A nanobody against a head decoration protein

The target is a bacterial head decoration protein, or possibly one domain of it: MQASKTMTIEVSEIVDGRHPALIIRKEAVKGKGQIVPGQILAIKDGKVLPYVKGDSTAGTAFGVATTPADTAQGKDDGVNVLVHGTCRAALVVTGSGVADQADLDALALRGVWAF

The starting design is a 126-residue nanobody: QVQLQESGGGLVQAGGSLRLSCAASERTFSDFSMGWFRQGPGKEREFAAAITRDGGSTYYADSVKGRFTISRDNDKNTVYLQMNSLKPDDTAVYYCAASPSPRESRLLKGLYYAYWGQGTQVTVSS

Folding the sequences together gives this model.
């Protein structure tokens, strides 16, 4: 008997699981390149984009991507975003590389705690 | 934003060699692991080689092990792919890619690469 094992949670290795996760789906702002799992996202007008520390538009963390997205025109750019819960700090990134402590602190203020 | 530009592709006879280069536009190049992917005619894009941020570890697809060598020069913001003993099956568009991910196991998967070059054609004639 072959049960479907493909239904196993592939929420991603990002979500830690020690706290119930709230993951929502958002559209991405077009023309922002490839969003990778673990990337911190900001939000503008209901759409997500790569977080950029200190930026006037993209400088406020909204959550962490748990799925990839290609934001090119004509692509399905929906992305699942951890917006509340816990995640593995070692896997959290920005467009500049591994998230530093200031980035993780910004996430914590939004209710996304990285360990 | 990292912009990547490949060079060094072209036509080469089977058994020959080519060296691909990929120049990055950002001074923070050393914060990224780098990879080479390739897409042959009628095939899906596949992993070829990767190198960690500090150059301490390299990874290769089984199909290129022993023939391809990836290296990087962080002072020049450049990653290289030396391709020796080329075969017709190596014919593909070769893409350079950059990953912010800290995990080495993620370097084999294209979905973890945030930045991609436009690709350079390599054609190996028999």
């Amino acid at each position: 008997m072959q049960a479907s094992k493909t239904m196993t949670i592939e929420v991603s290795e990002i979500v830690d699981g020690r706290h119930p996760a709230l993951i929502i789906r958002k559209e991405a702002v077009k023309g922002k390149g490839q969003i990778v799992p673990g990337q911190i996202l900001a939000i503008k007008d209901g759409k997500v984009l790569p977080y950029v520390k200190g930026d006037s538009t993209a400088g406020t963390a909204f959550g962490v991507a748990t799925t990839p997205a290609d934001t090119a025109q004509g692509k399905d750019d929906g992305v699942n975003v951890l917006v509340h819960g816990t995640c593995r700090a070692a896997l959290v990134v920005t467009g500049s590389g591994v998230a530093d402590q200031a980035d993780l602190d910004a996430l914590a203020l939004r209710g996304v705690w990285a360990f | 934003q990292v912009q990547l530009q490949e060079s060094g592709g072209g036509l080469v006879q089977a058994g020959g060699s080519l060296r691909l280069s990929c120049a990055a536009s950002e001074r923070t190049f050393s914060d990224f692991s780098m990879g080479w992917f390739r897409q042959g005619p009628g095939k899906e894009r596949e992993f070829a080689a990767a190198i960690t941020r500090d150059g301490g570890s390299t990874y290769y697809a089984d199909s290129v092990k022993g023939r391809f060598t990836i290296s990087r020069d962080n002072d020049k913001n450049t990653v290289y792919l030396q391709m020796n003993s080329l075969k017709p099956d190596d014919t593909a568009v070769y893409y350079c890619a950059a990953s912010p991910s800290p995990r080495e196991s993620r370097l084999l998967k294209g979905l973890y690469y945030a930045y991609w070059g436009q690709g350079t054609q390599v054609t190996v004639s028999s």

Numbering runs sequentially along each chain, without an antibody scheme. The nanobody meets the target mostly through CDR3. Its P100 rests on target V93 and G97, P102 on V98, and R103 and R106 on L91, with R106 also forming a salt bridge to target E13. Nanobody L111 lies against target P37 and P68, Y112 touches P37 and hydrogen-bonds to E13, and Y115 hydrogen-bonds to the backbone of G95. From CDR1, F32 covers target G95 and S96.

All structures and binding outcomes here are computed predictions, and none has been measured. Each variant edits the nanobody and is compared with the reference, the best design so far, which is initially the starting design.

1. Q: P102 rests on target V98, while A114 only grazes target Q34 and V36. What do P102->I and A114->P do together? A: Computed binding goes down sharply, and the model finds no reliable placement for the nanobody. Removing one proline and adding another may distort CDR3, though neither edit can be singled out.

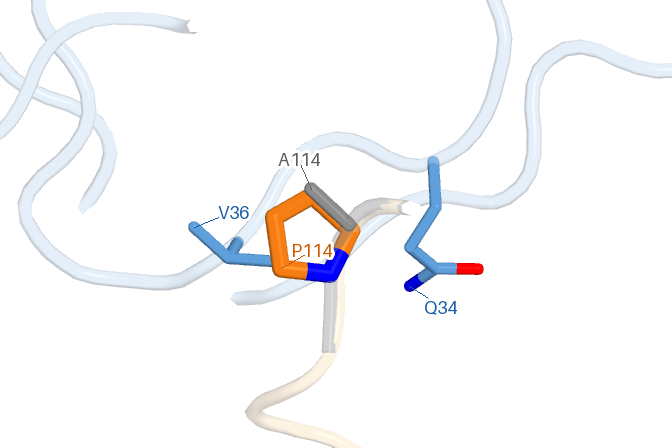
A114->P near target Q34 and V36, overlaid on the earlier pose, with the old side chain gray, the new one orange and target residues blue. These views use one predicted model apiece and draw its polar contacts as dashes; a bond that most other predictions lack is treated as absent in the text.

2. Q: P100 sits against target V93 and G97. What follows from P100->S alone? A: Predicted binding is greatly reduced, and the pose becomes uncertain. Serine gives up both the nonpolar ring and the backbone restraint of proline, either of which could matter here.

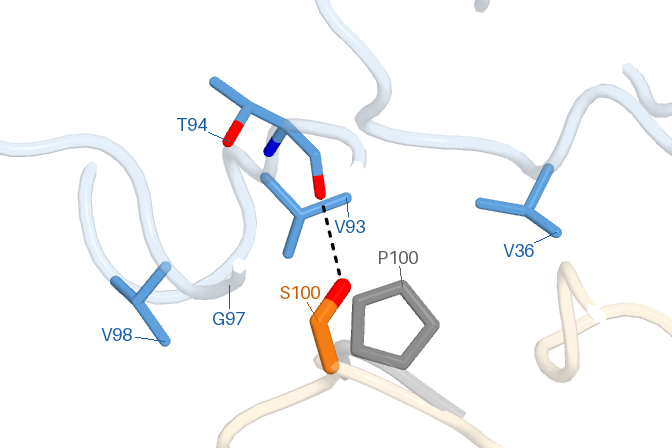
P100->S with target V36, V93, T94, G97 and V98.

3. Q: L111 lies against target P37 and P68. How does L111->Y fare? A: Predicted binding is improved, and this variant becomes the reference. Tyrosine keeps the proline contacts and reaches target E10, packing against it and making a hydrogen bond. Nanobody P102 also picks up target L91. A ring with a polar tip seems to suit a patch where prolines border an acidic side chain.

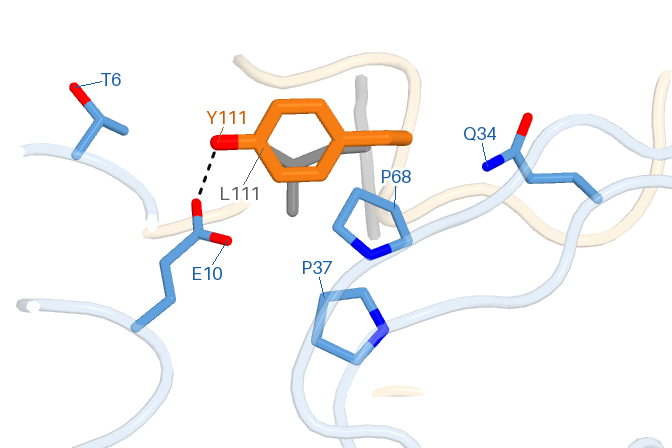
L111->Y with target T6, E10, Q34, P37 and P68.

4. Q: P100 touches target V93 and G97, and R106 pairs with target E13. What happens with P100->I and R106->L? A: Computed binding goes down. I100 spreads onto target V36, Q39 and G95, but L106 makes no lasting contact, and nanobody P102 shifts from target V98 to V93. The lost salt bridge or a rearranged loop may outweigh the wider packing.

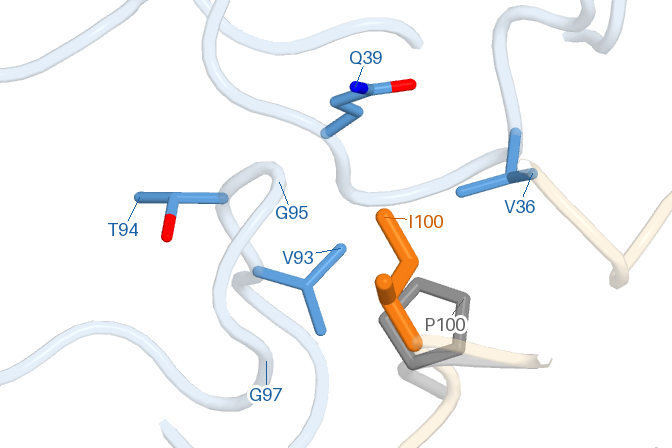
P100->I with target V36, Q39, V93, T94, G95 and G97.

5. Q: P100 still meets target V93 and G97, and Y112 rests on target P37. What comes of P100->V with Y112->D? A: There is a large drop in predicted binding, with no dependable pose. Aspartate removes an aromatic surface and brings negative charge near target E10 and E13, a plausible cost, although the valine may contribute.

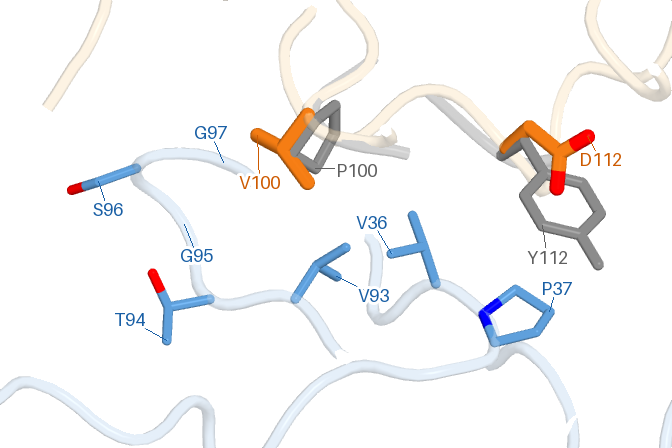
P100->V and Y112->D overlaid on the earlier pose, with target V36, P37, V93, G95 and G97.

6. Q: What does Y112->P do by itself, replacing the ring that lies on target P37? A: Computed binding falls steeply, and the complex cannot be modelled with confidence. Like aspartate, proline lacks the tyrosine's broad face, which suggests that this packing matters. It could also strain the backbone.

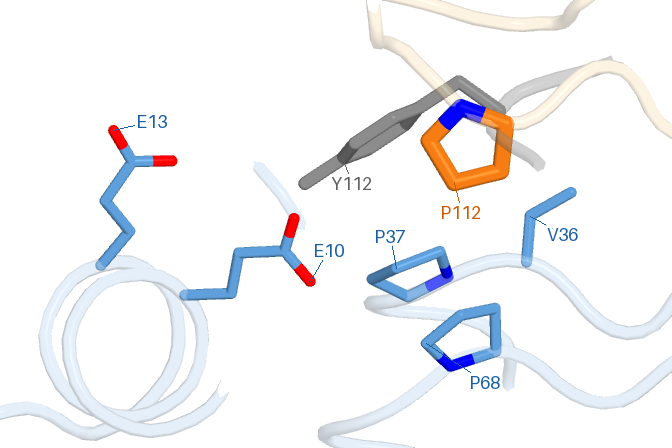
Y112->P overlaid on the earlier pose, with target E10, E13, V36, P37 and P68.

7. Q: R106 forms a salt bridge with target E13. What is the effect of R106->W? A: Computed binding goes up, making this the reference, with Y111 and W106. Tryptophan hydrogen-bonds to target E13 and packs against E13, I14 and L91. Nanobody R103 now forms a salt bridge to E13, while Y111 leaves target P37. The indole probably succeeds by covering nonpolar surface while still offering the glutamate a donor, which leucine could not.

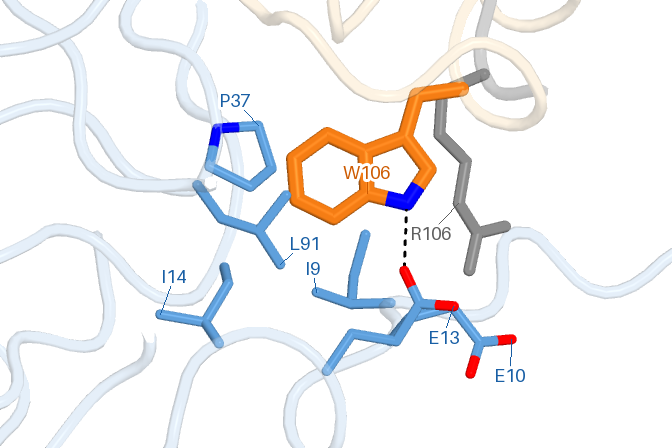
R106->W with target I9, E10, E13, I14, P37 and L91.

8. Q: D31 in CDR1 just brushes target S96 and G97, and Y113 does the same to target Q34 and V36. How do D31->N and Y113->R fare? A: Predicted binding is much reduced, and no trustworthy pose emerges. Such faint contacts do not explain the loss. Y113 might support the shape of CDR3, but the edits are not separated.

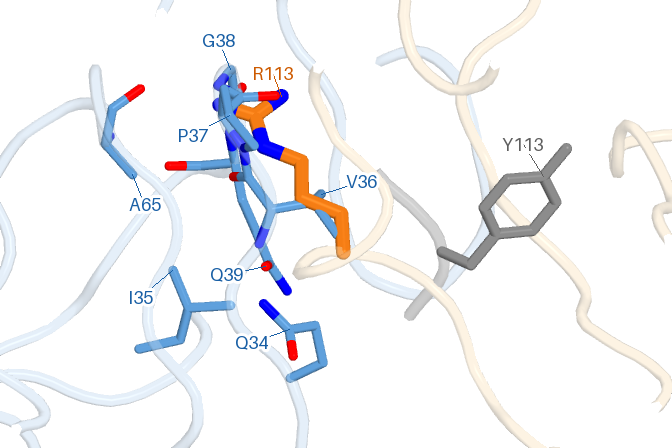
Y113->R overlaid on the earlier pose, with target Q34, I35, V36, P37 and Q39.

9. Q: L108 has no lasting contact with the target, and A114 only grazes target Q34 and V36. What do L108->R and A114->L bring? A: Predicted binding is improved, and both edits join the reference. L114 settles against target Q34, V36 and G95, while nanobody F32 loses its G95 contact. R108 stays clear of the target. Leucine plausibly fills space that alanine left empty, but this pair alone cannot assign the credit.

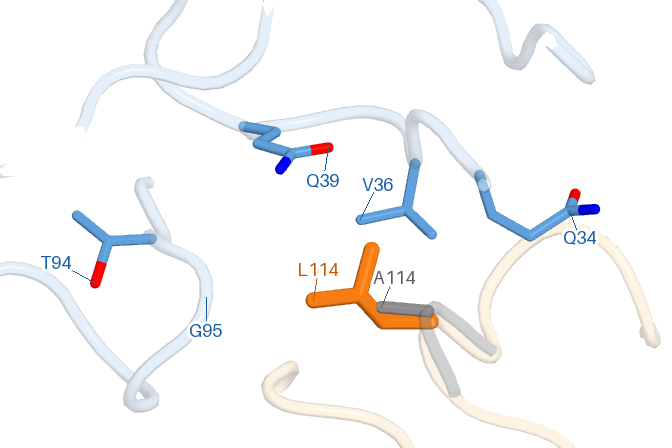
A114->L with target Q34, V36, Q39, T94 and G95.

10. Q: P100 rests on target V93 and G97, while Y111 now touches target T6, E10 and P68 and hydrogen-bonds to E10. What results from P100->V and Y111->F? A: Computed binding goes down. Valine keeps the proline's contacts, and phenylalanine keeps the tyrosine's packing and adds target P37. However, the hydrogen bond is gone, and nanobody F32 slips off target S96. The missing hydroxyl, a looser loop or both could be responsible.

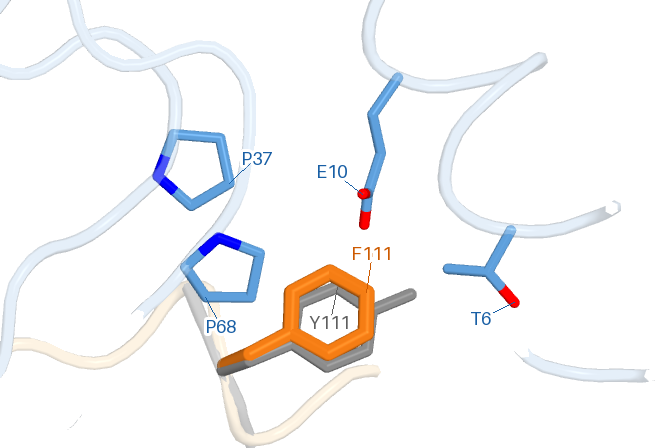
Y111->F with target T6, E10, P37 and P68.

11. Q: L114 packs against target Q34, V36 and G95. What does L114->S do? A: Predicted binding is reduced. Serine scarcely reaches Q34 and V36, much like the original alanine. Since R108 is retained, this variant isolates position 114 and supports the idea that nonpolar bulk helps there.

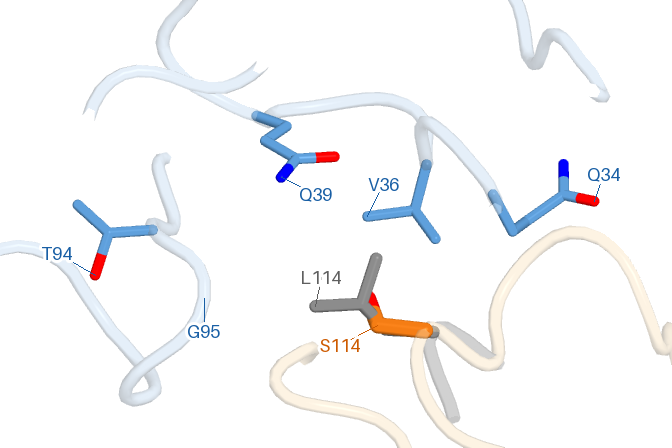
L114->S with target Q34, V36, Q39, T94 and G95.

12. Q: S101 lightly touches target V93, and L114 covers target Q34, V36 and G95. What if S101->V accompanies L114->S? A: Computed binding goes down relative to the reference. V101 reaches target V36, nanobody F32 regains target G95, and P102 adds target L91, but S114 again makes only glancing contact. The added packing apparently cannot replace the leucine.

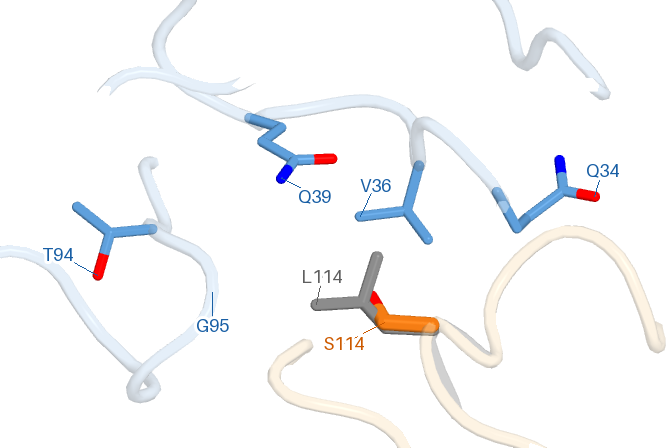
L114->S with target Q34, V36, Q39, T94 and G95.

13. Q: R53 in CDR2 skims target V98, and Y113 skims target Q34 and V36. What follows from R53->G with Y113->R? A: Predicted binding drops heavily, leaving no credible pose. The contacts again offer little explanation. Both variants containing Y113->R fare this way, which casts suspicion on that edit, though it is never tested alone.

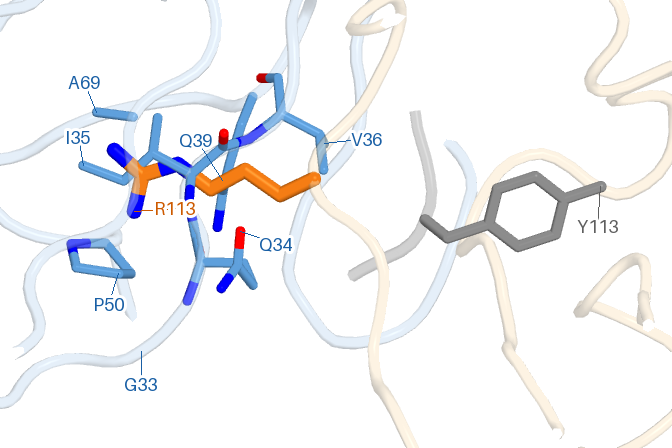
Y113->R overlaid on the earlier pose, with target G33, Q34, I35, V36 and Q39.

14. Q: W106 covers target E13, I14 and L91, and Y111 covers target T6, E10 and P68, each hydrogen-bonding to its glutamate. How do W106->R and Y111->A fare? A: Predicted binding is reduced. R106 restores its salt bridge to target E13 and touches L91 but misses I14, while A111 keeps only target P68. Giving up both rings probably leaves too much of the target's helical surface uncovered, consistent with the gain from introducing each.

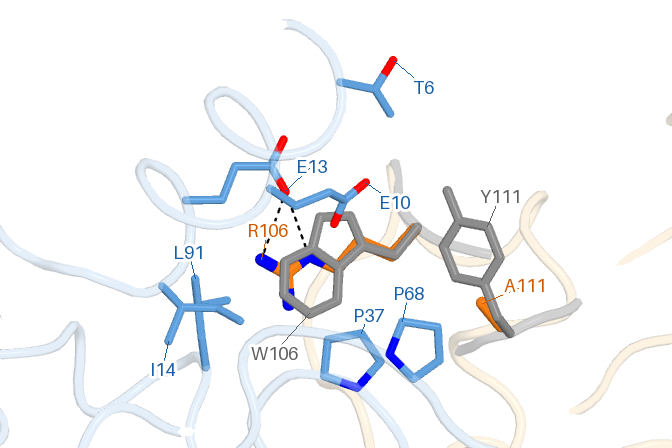
W106->R and Y111->A with target T6, E10, E13, I14, P37, P68 and L91.

15. Q: P102 rests on target V98. What is the effect of P102->S? A: Computed binding goes down a long way. Serine holds no lasting contact with the target. The earlier variant with nonpolar isoleucine here also fared poorly, albeit with another edit, so proline may matter for loop shape as well as packing.

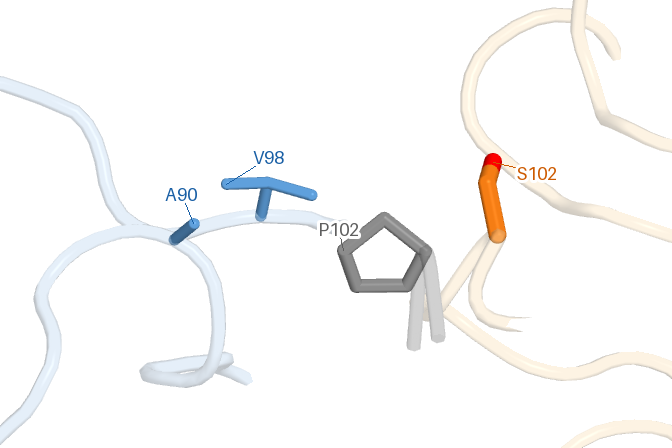
P102->S with target A90 and V98.

16. Q: Y113 lies at the fringe of target Q34 and V36. What does Y113->F do? A: Predicted binding is essentially unchanged, and the reference stays. Phenylalanine makes the same faint contacts, so the hydroxyl appears dispensable. Together with the arginine variants, this hints that the ring is the useful part.

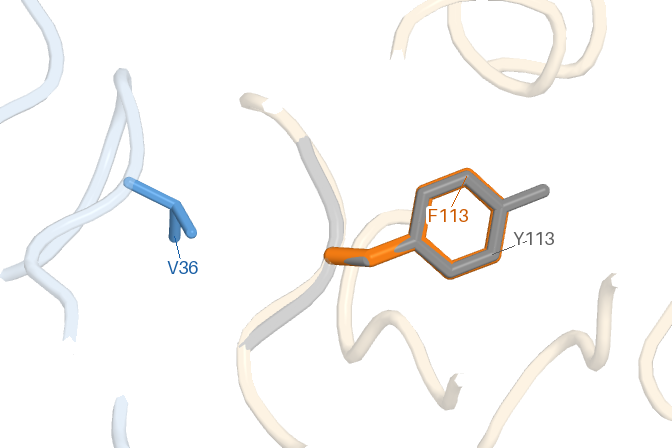
Y113->F with target V36.

The best design overall is variant 9, carrying R106->W, L108->R, L111->Y and A114->L. Its predicted binding is far better than that of the starting design, and its interface is modelled with confidence.

Final sequence: QVQLQESGGGLVQAGGSLRLSCAASERTFSDFSMGWFRQGPGKEREFAAAITRDGGSTYYADSVKGRFTISRDNDKNTVYLQMNSLKPDDTAVYYCAASPSPRESWLRKGYYYLYWGQGTQVTVSS

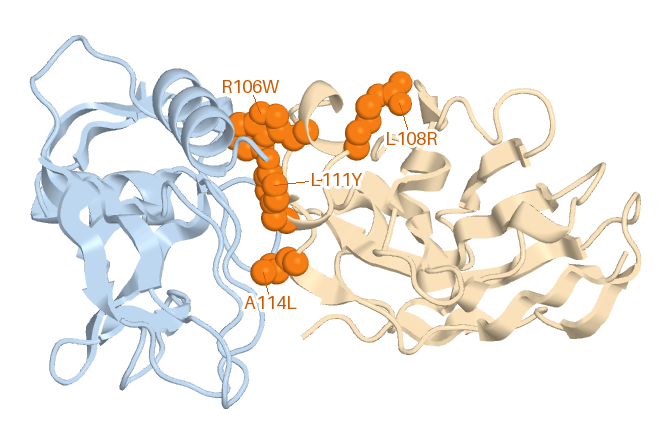
The whole final complex, with the target pale blue, the nanobody pale orange and the side chains that differ from the start as orange spheres.

Against this target, the predictions favor a CDR3 that presents aromatic rings with hydrogen-bond donors to the acidic helical surface. That means tryptophan at nanobody position 106 for target E13, I14 and L91, and tyrosine at 111 for target T6, E10 and P68. Tyrosine at 112 lies on target P37 and, in the final model, also hydrogen-bonds to E10.

Along the target's loops, they favor nonpolar packing: leucine at nanobody 114 against target Q34, V36 and G95, and prolines at 100 and 102 against target V93, G97 and V98. Position 113 accepts either tyrosine or phenylalanine. Nanobody F32, R103 and Y115 contact target S96, L91 and G95 respectively but are never varied, and the value of R108 is unresolved.

The predictions argue against serine at nanobody 100, 102 or 114 and proline at 112. On weaker evidence from paired edits, they also disfavor other replacements for the two prolines, leucine at 106, alanine or phenylalanine at 111, aspartate at 112, arginine at 113 and proline at 114.